Researcher: The target is an ArpU family transcriptional regulator from Limosilactobacillus: MRTMACDLPVDFDRDATARNVRRFFNRRLDWYLSQCGSNRTDLKSPTLSLAGGGGTHSNHAEDKIINGMIAGVVCQCIATAIQNCSHRAKQPSYEILVGCYLDERKDWEVSDKCGFGETRFKELKKEALCEFAERFLYWQTRAGLGEDAVDLISKSDPKATFKRPNNAV

The starting minibinder is: DYEEEIKEVKKRIEKLKKLLNRLKKNGTISKKLERPFNIELRFLSFLAQILMEKEEEEKKEKKK

Modelled complex:
């Protein structure tokens, strides 16, 4: 038996994490993109050109510059996280995320291109979303975003995994 | 290839450092504004490191 390269010491709620990532892509991503003047297709390139603080300074403009720069770093973390997701044929996380959320293709179009049936594709998509959540947090942590970081991982409640069945029936 | 990406990332790092230094010299930079510059510089520095490591691995594979 060989040791896996990455043994996870913390249980993630994988269903909840995948839902958080899906909701992030569907509802929050465009806001971050708008704050730094980018669009979804820009995230396909790790050389994403972001507007570093620009324009003239004024007291009310400082917060706009700060927010734009922070959103820019978050967007770069998104692009880099997606790029680093698995490119393997058996787990094509990169192609799934790009197809579904950057190119905004329908799931059946992406599953057909990848060559998987509906049930297998749903499983692979869930794993791709969870992989993204981990890599996205990693890059944000390395950048030092701190309180501005977007953490999409839903941790399992440790006490929920230690519960006694209370079935009186 | 990686070489062009590394050059672009290093160019962005230098631009940000120059801008930050200008704002510090003018005495108009707040602590709030300095933080996002440092975050972006840290991200870009780590990205450049990773790209240089990948470039080195690619060169080894091409040498046989």

Modeller: Every structure and binding outcome here is a computed prediction, not a measurement.

Researcher: The first round is L19S/L33N/R42Y/F46D. Binder L33 rests against target E62 and I65, R42 hydrogen-bonds to target A143's backbone, and F46 lies against target Y138, W139 and R142. L19 has no regular partner. Does affinity improve?

Modeller: No, predicted affinity drops sharply, and no reliable pose emerges. Making two hydrophobic contacts polar may be responsible, but no single edit can be blamed.

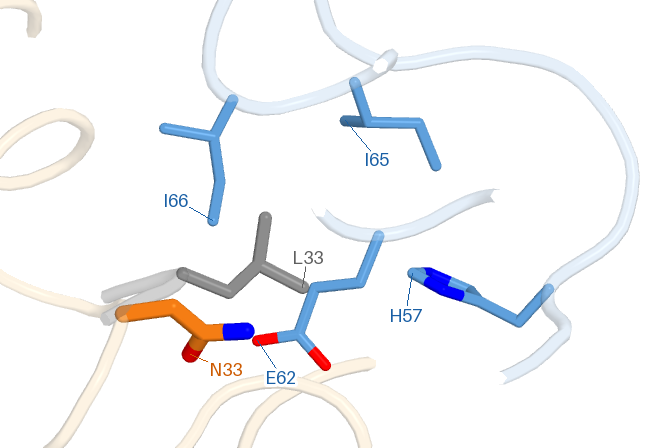
L33N laid onto the earlier pose, with the old side chain gray, the new one orange, and target H57, E62, I65 and I66 blue. Here and below, any dashes link polar atoms that lie close in one sampled model; the text follows the consensus of the predictions, so the two can differ.

Researcher: Back on the starting design, K11R/T28K changes the binder's first helix and loop, at positions without lasting target contact. Is binding preserved, improved or reduced?

Modeller: Improved, in the prediction, so this becomes the running best. Neither new residue engages the target consistently, leaving the gain unexplained.

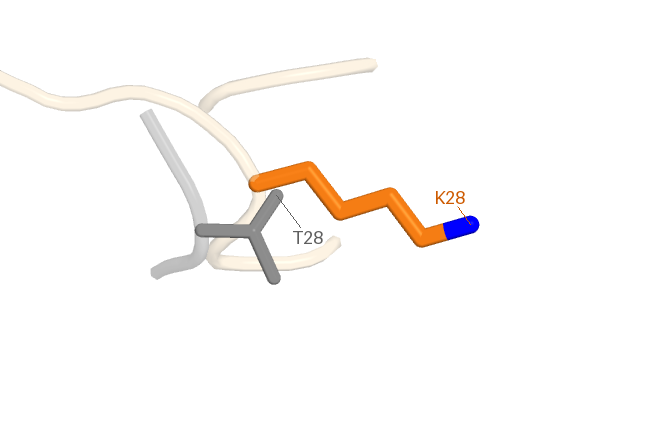
T28K, with no target residue near enough to draw.

Researcher: Next is R12F/I39F/L44G/F46Y. Binder R12 touches target A51, and I39 meets target V73, A143, G144 and L145. Binder L44 grazes target Q76, while F46 sits as before. Gain, loss or wash?

Modeller: A large predicted loss, with no dependable pose. Phenylalanine could crowd position 39, or glycine could loosen the second helix, but these effects aren't separated.

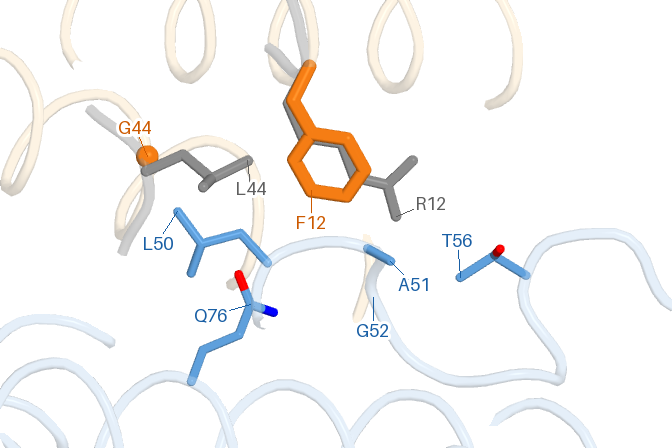
R12F and L44G laid onto the earlier pose, with target L50, A51, G52, T56 and Q76.

Researcher: In the binder's second helix, R35 forms a salt bridge with target D148 and a hydrogen bond to target L145's backbone. Would R35N make a stronger or weaker binder?

Modeller: Much weaker, as modelled, and it cannot be placed with confidence. Asparagine probably lacks both the reach and the charge for those interactions.

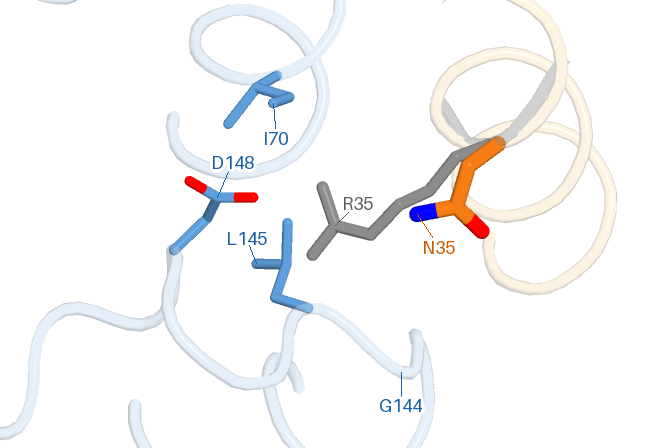
R35N with target I70, G144, L145 and D148.

Researcher: Its neighbour P36 nestles against target I66, M69 and I70. Does P36L weaken or strengthen the association?

Modeller: It greatly weakens the predicted association, leaving no trustworthy pose. Although the patch is hydrophobic, leucine may be too bulky where compact proline fits.

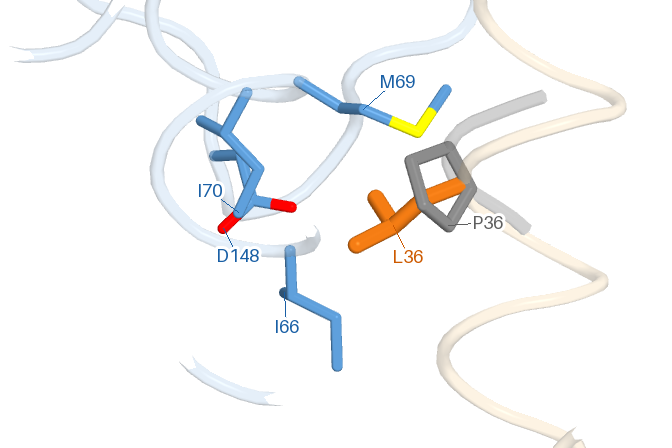
P36L with target I66, M69, I70 and D148.

Researcher: K15S/F46D/K54Y/E57V replaces binder F46 on its aromatic patch, K54, which hydrogen-bonds to target N84, and E57, which brushes target M1. K15 has no stable contact. Does this improve affinity?

Modeller: No, computed affinity falls steeply. D46 forms a salt bridge with target R142, while the other new residues find no steady partners. Binder R42 shifts its hydrogen bond from the backbone of target A143 to that of target R142. The salt bridge apparently cannot offset losing the ring's packing and the N84 bond.

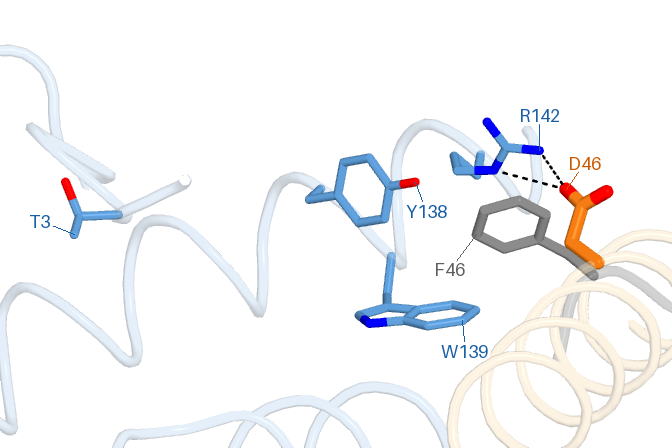
F46D with target T3, Y138, W139 and R142.

Researcher: F46H alone changes that same ring against target Y138, W139 and R142. Is binding preserved, improved or reduced?

Modeller: Predicted binding is improved, and H46 joins the running best. It keeps those contacts and adds a hydrogen bond to target Y138, though binder L33 loses target E62 and I65. Histidine likely suits this spot by combining a flat ring with polar atoms.

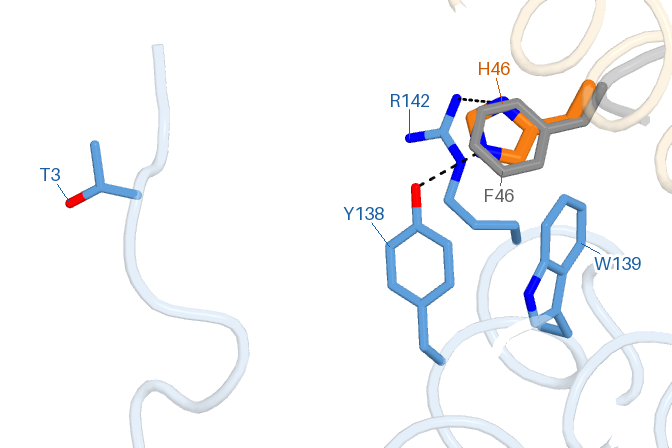
F46H with target T3, Y138, W139 and R142.

Researcher: P36A/M52Q trims the proline beside target I66, M69 and I70, and replaces a second-helix methionine with no regular contact. Gain, loss or wash?

Modeller: A predicted wash, so neither edit is kept. A36 retains only target M69. Binder K32 loses target D63 and I66, and binder E40 its bond to target Q76, while binder L33 picks up I66. A small residue seems tolerable where leucine is not.

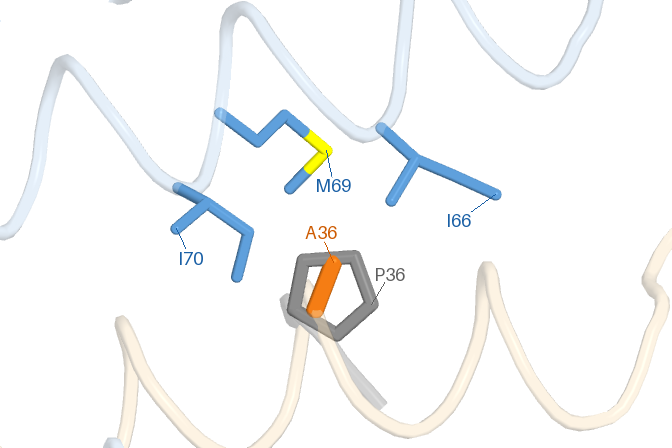
P36A with target I66, M69 and I70.

Researcher: Now E5Q/R35L/P36A/L47I. Binder E5 touches target P46, L47 touches target W139, and R35 and P36 have their earlier partners. Stronger or weaker?

Modeller: Far weaker by prediction, with no convincing pose. I suspect R35L, since it removes the salt bridge to target D148 and echoes R35N, though the other edits may contribute.

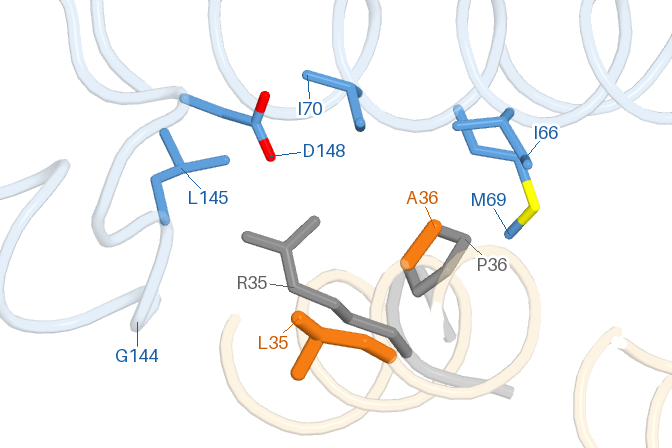
P36A and R35L with target I66, M69, I70, G144, L145 and D148.

Researcher: In E5Q/S30H/E40L/R42E, binder E5 starts against target P46, and loop residue S30 hydrogen-bonds to target E62. E40 touches target V73 and bonds to target Q76, while R42 bonds to target A143's backbone. Does association weaken or strengthen?

Modeller: The modelled association weakens severely, and the pose is uncertain. Losing several hydrogen bonds together is a plausible cause.

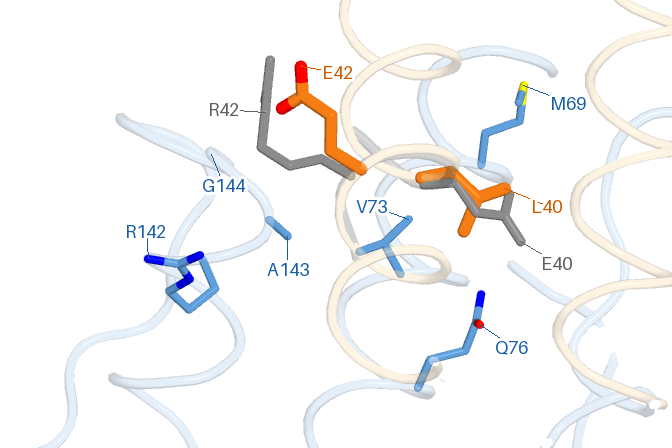
E40L and R42E laid onto the earlier pose, with target M69, V73, Q76, R142, A143 and G144.

Researcher: E5Q/R12Q/P36A/E40K revisits binder E5, P36 and E40, with the same partners, plus R12, currently hydrogen-bonded to target Q76. Does affinity improve?

Modeller: No, predicted affinity is steady, and the running best stands. Q5 keeps target P46, Q12 meets target S49, A36 touches target M69 and I70, and K40 keeps target V73. Binder K32 and L33 shift as with P36A/M52Q, and F43 loses target T80. The hydrogen bonds to Q76 appear dispensable.

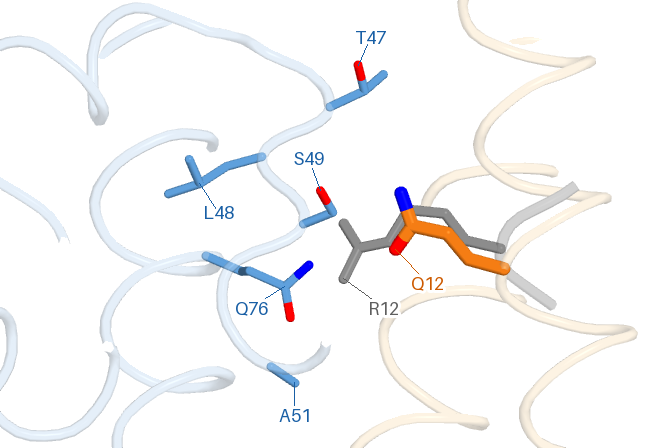
R12Q with target T47, L48, S49, A51 and Q76.

Researcher: R12Y/P36M replaces that arginine bonded to target Q76 and the proline against target I66, M69 and I70. Is binding preserved, improved or reduced?

Modeller: Heavily reduced in the prediction, with no settled pose. Methionine may crowd position 36 as leucine seems to, although tyrosine at 12 could also hurt.

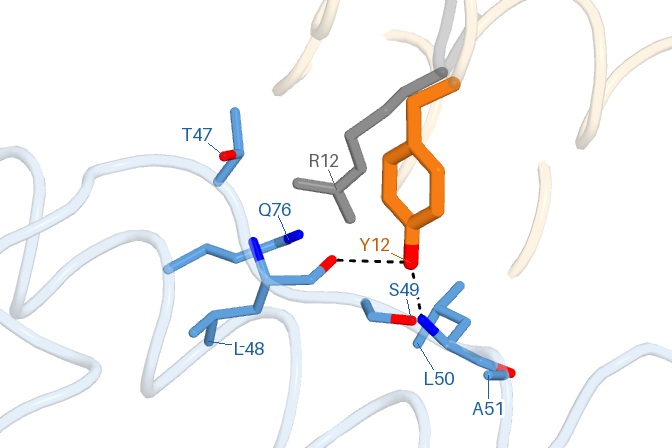
R12Y with target T47, L48, S49, L50, A51 and Q76.

Researcher: I50V/E58W lies late in the binder's second helix. I50 leans on target W139, and E58 has no lasting partner. Gain, loss or wash?

Modeller: A computed wash, and it isn't carried forward. V50 still reaches W139, which may explain the tolerance. W58 finds no regular contact, and binder L33 regains target E62.

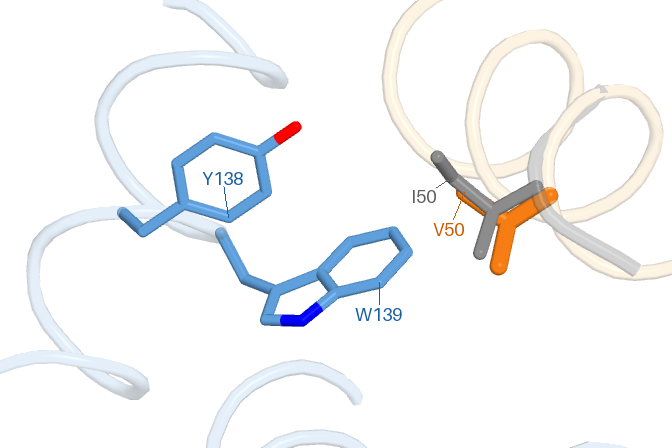
I50V with target Y138 and W139.

Researcher: L20, in the binder's first helix, makes no consistent target contact. Would L20Q be stronger or weaker?

Modeller: Weaker, as predicted. Q20 also stays off the target, while binder L33 gains target I66 and binder F43 loses target A143. Leucine may support the binder's own fold, but the contacts don't settle it.

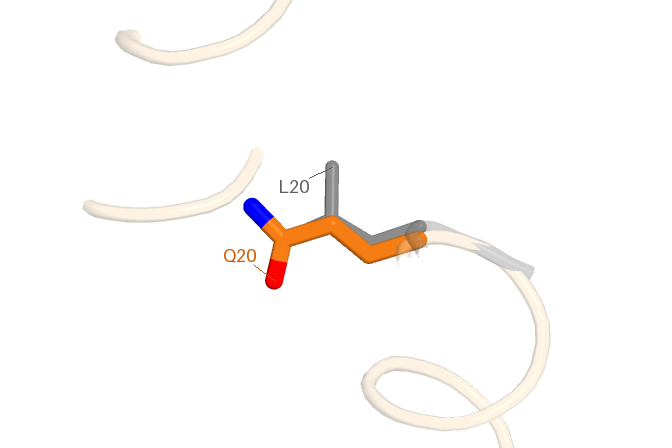
L20Q, with no target residue near enough to draw.

Researcher: Binder F43 sits among target Q76, C77, T80, W139 and A143. Does F43I weaken or strengthen association?

Modeller: It weakens predicted association drastically, and no credible pose remains. Smaller, branched isoleucine probably cannot fill the space between these target helices as the ring does.

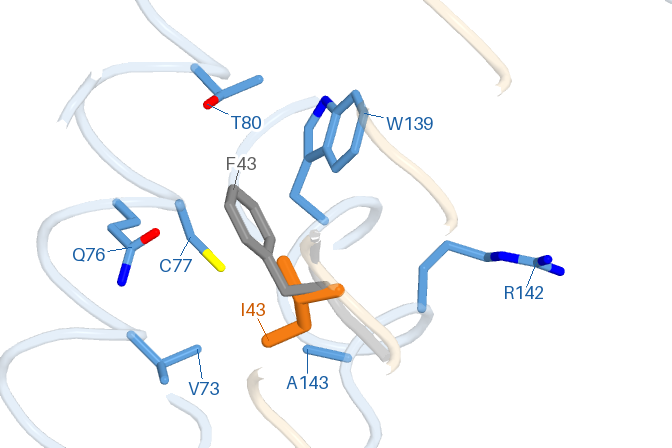
F43I laid onto the earlier pose, with target V73, Q76, C77, T80, W139, R142 and A143.

Researcher: Take E5Q/R12Q/L19A/L47H. Binder E5 touches target P46, R12 bonds to target Q76, L47 meets target W139, and L19 has no regular partner. Does affinity improve?

Modeller: Yes, predicted affinity improves, making this the running best. Q5 touches target P46 and T47, and Q12 hydrogen-bonds to T47's backbone while resting on target S49. H47 spans target T47 and W139, and A19 stays unengaged. Binder V9 also gains T47, while F43 loses target A143.

A better hold on this target loop likely helps. E5Q and R12Q also appear in a neutral round, so the credit belongs to the combination.

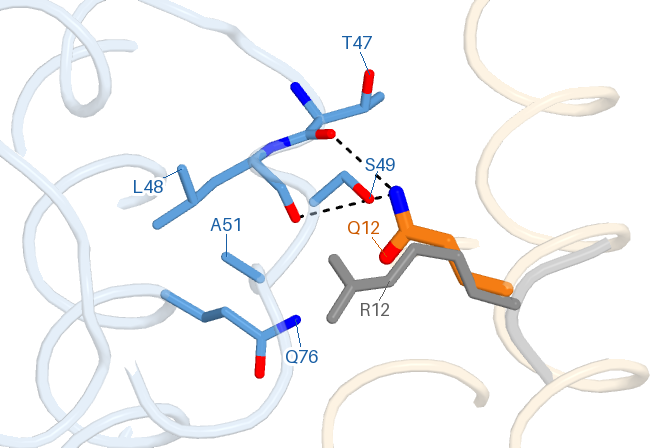
R12Q with target T47, L48, S49, A51 and Q76.

Researcher: Which design is best overall?

Modeller: The one carrying E5Q/K11R/R12Q/L19A/T28K/F46H/L47H, predicted to bind far better than the start, with a confidently modelled interface: DYEEQIKEVKRQIEKLKKALNRLKKNGKISKKLERPFNIELRFLSHHAQILMEKEEEEKKEKKK

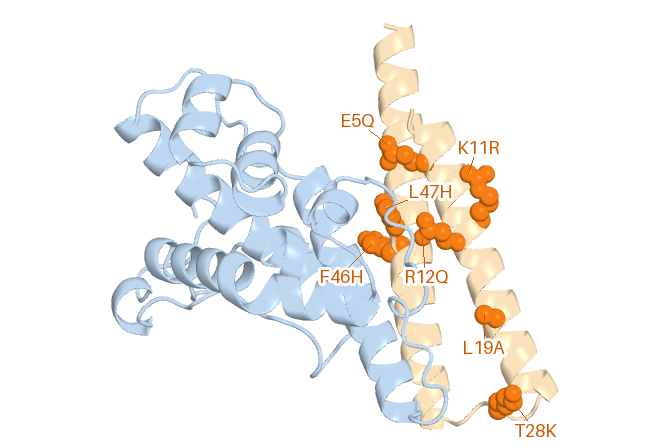
The final complex, with the target pale blue, the binder pale orange and side chains differing from the start as orange spheres.

Researcher: What does this target want from a binder?

Modeller: The predictions favor an interface carried by the binder's second helix. Single edits give the clearest evidence: arginine at 35 for target D148 and L145, compact proline at 36 beside target M69, phenylalanine at 43 between target C77 and W139, and histidine at 46 for packing and hydrogen bonding at target Y138 and R142.

With less certainty, they favor hydrophobic residues at 39 and 50, against target V73 and W139 respectively, and binder Q5, Q12 and H47 around target T47. They argue against replacing R35, adding bulk at 36, removing the rings at 43 or 46, or making L20 polar, even though it has no steady hold on the target.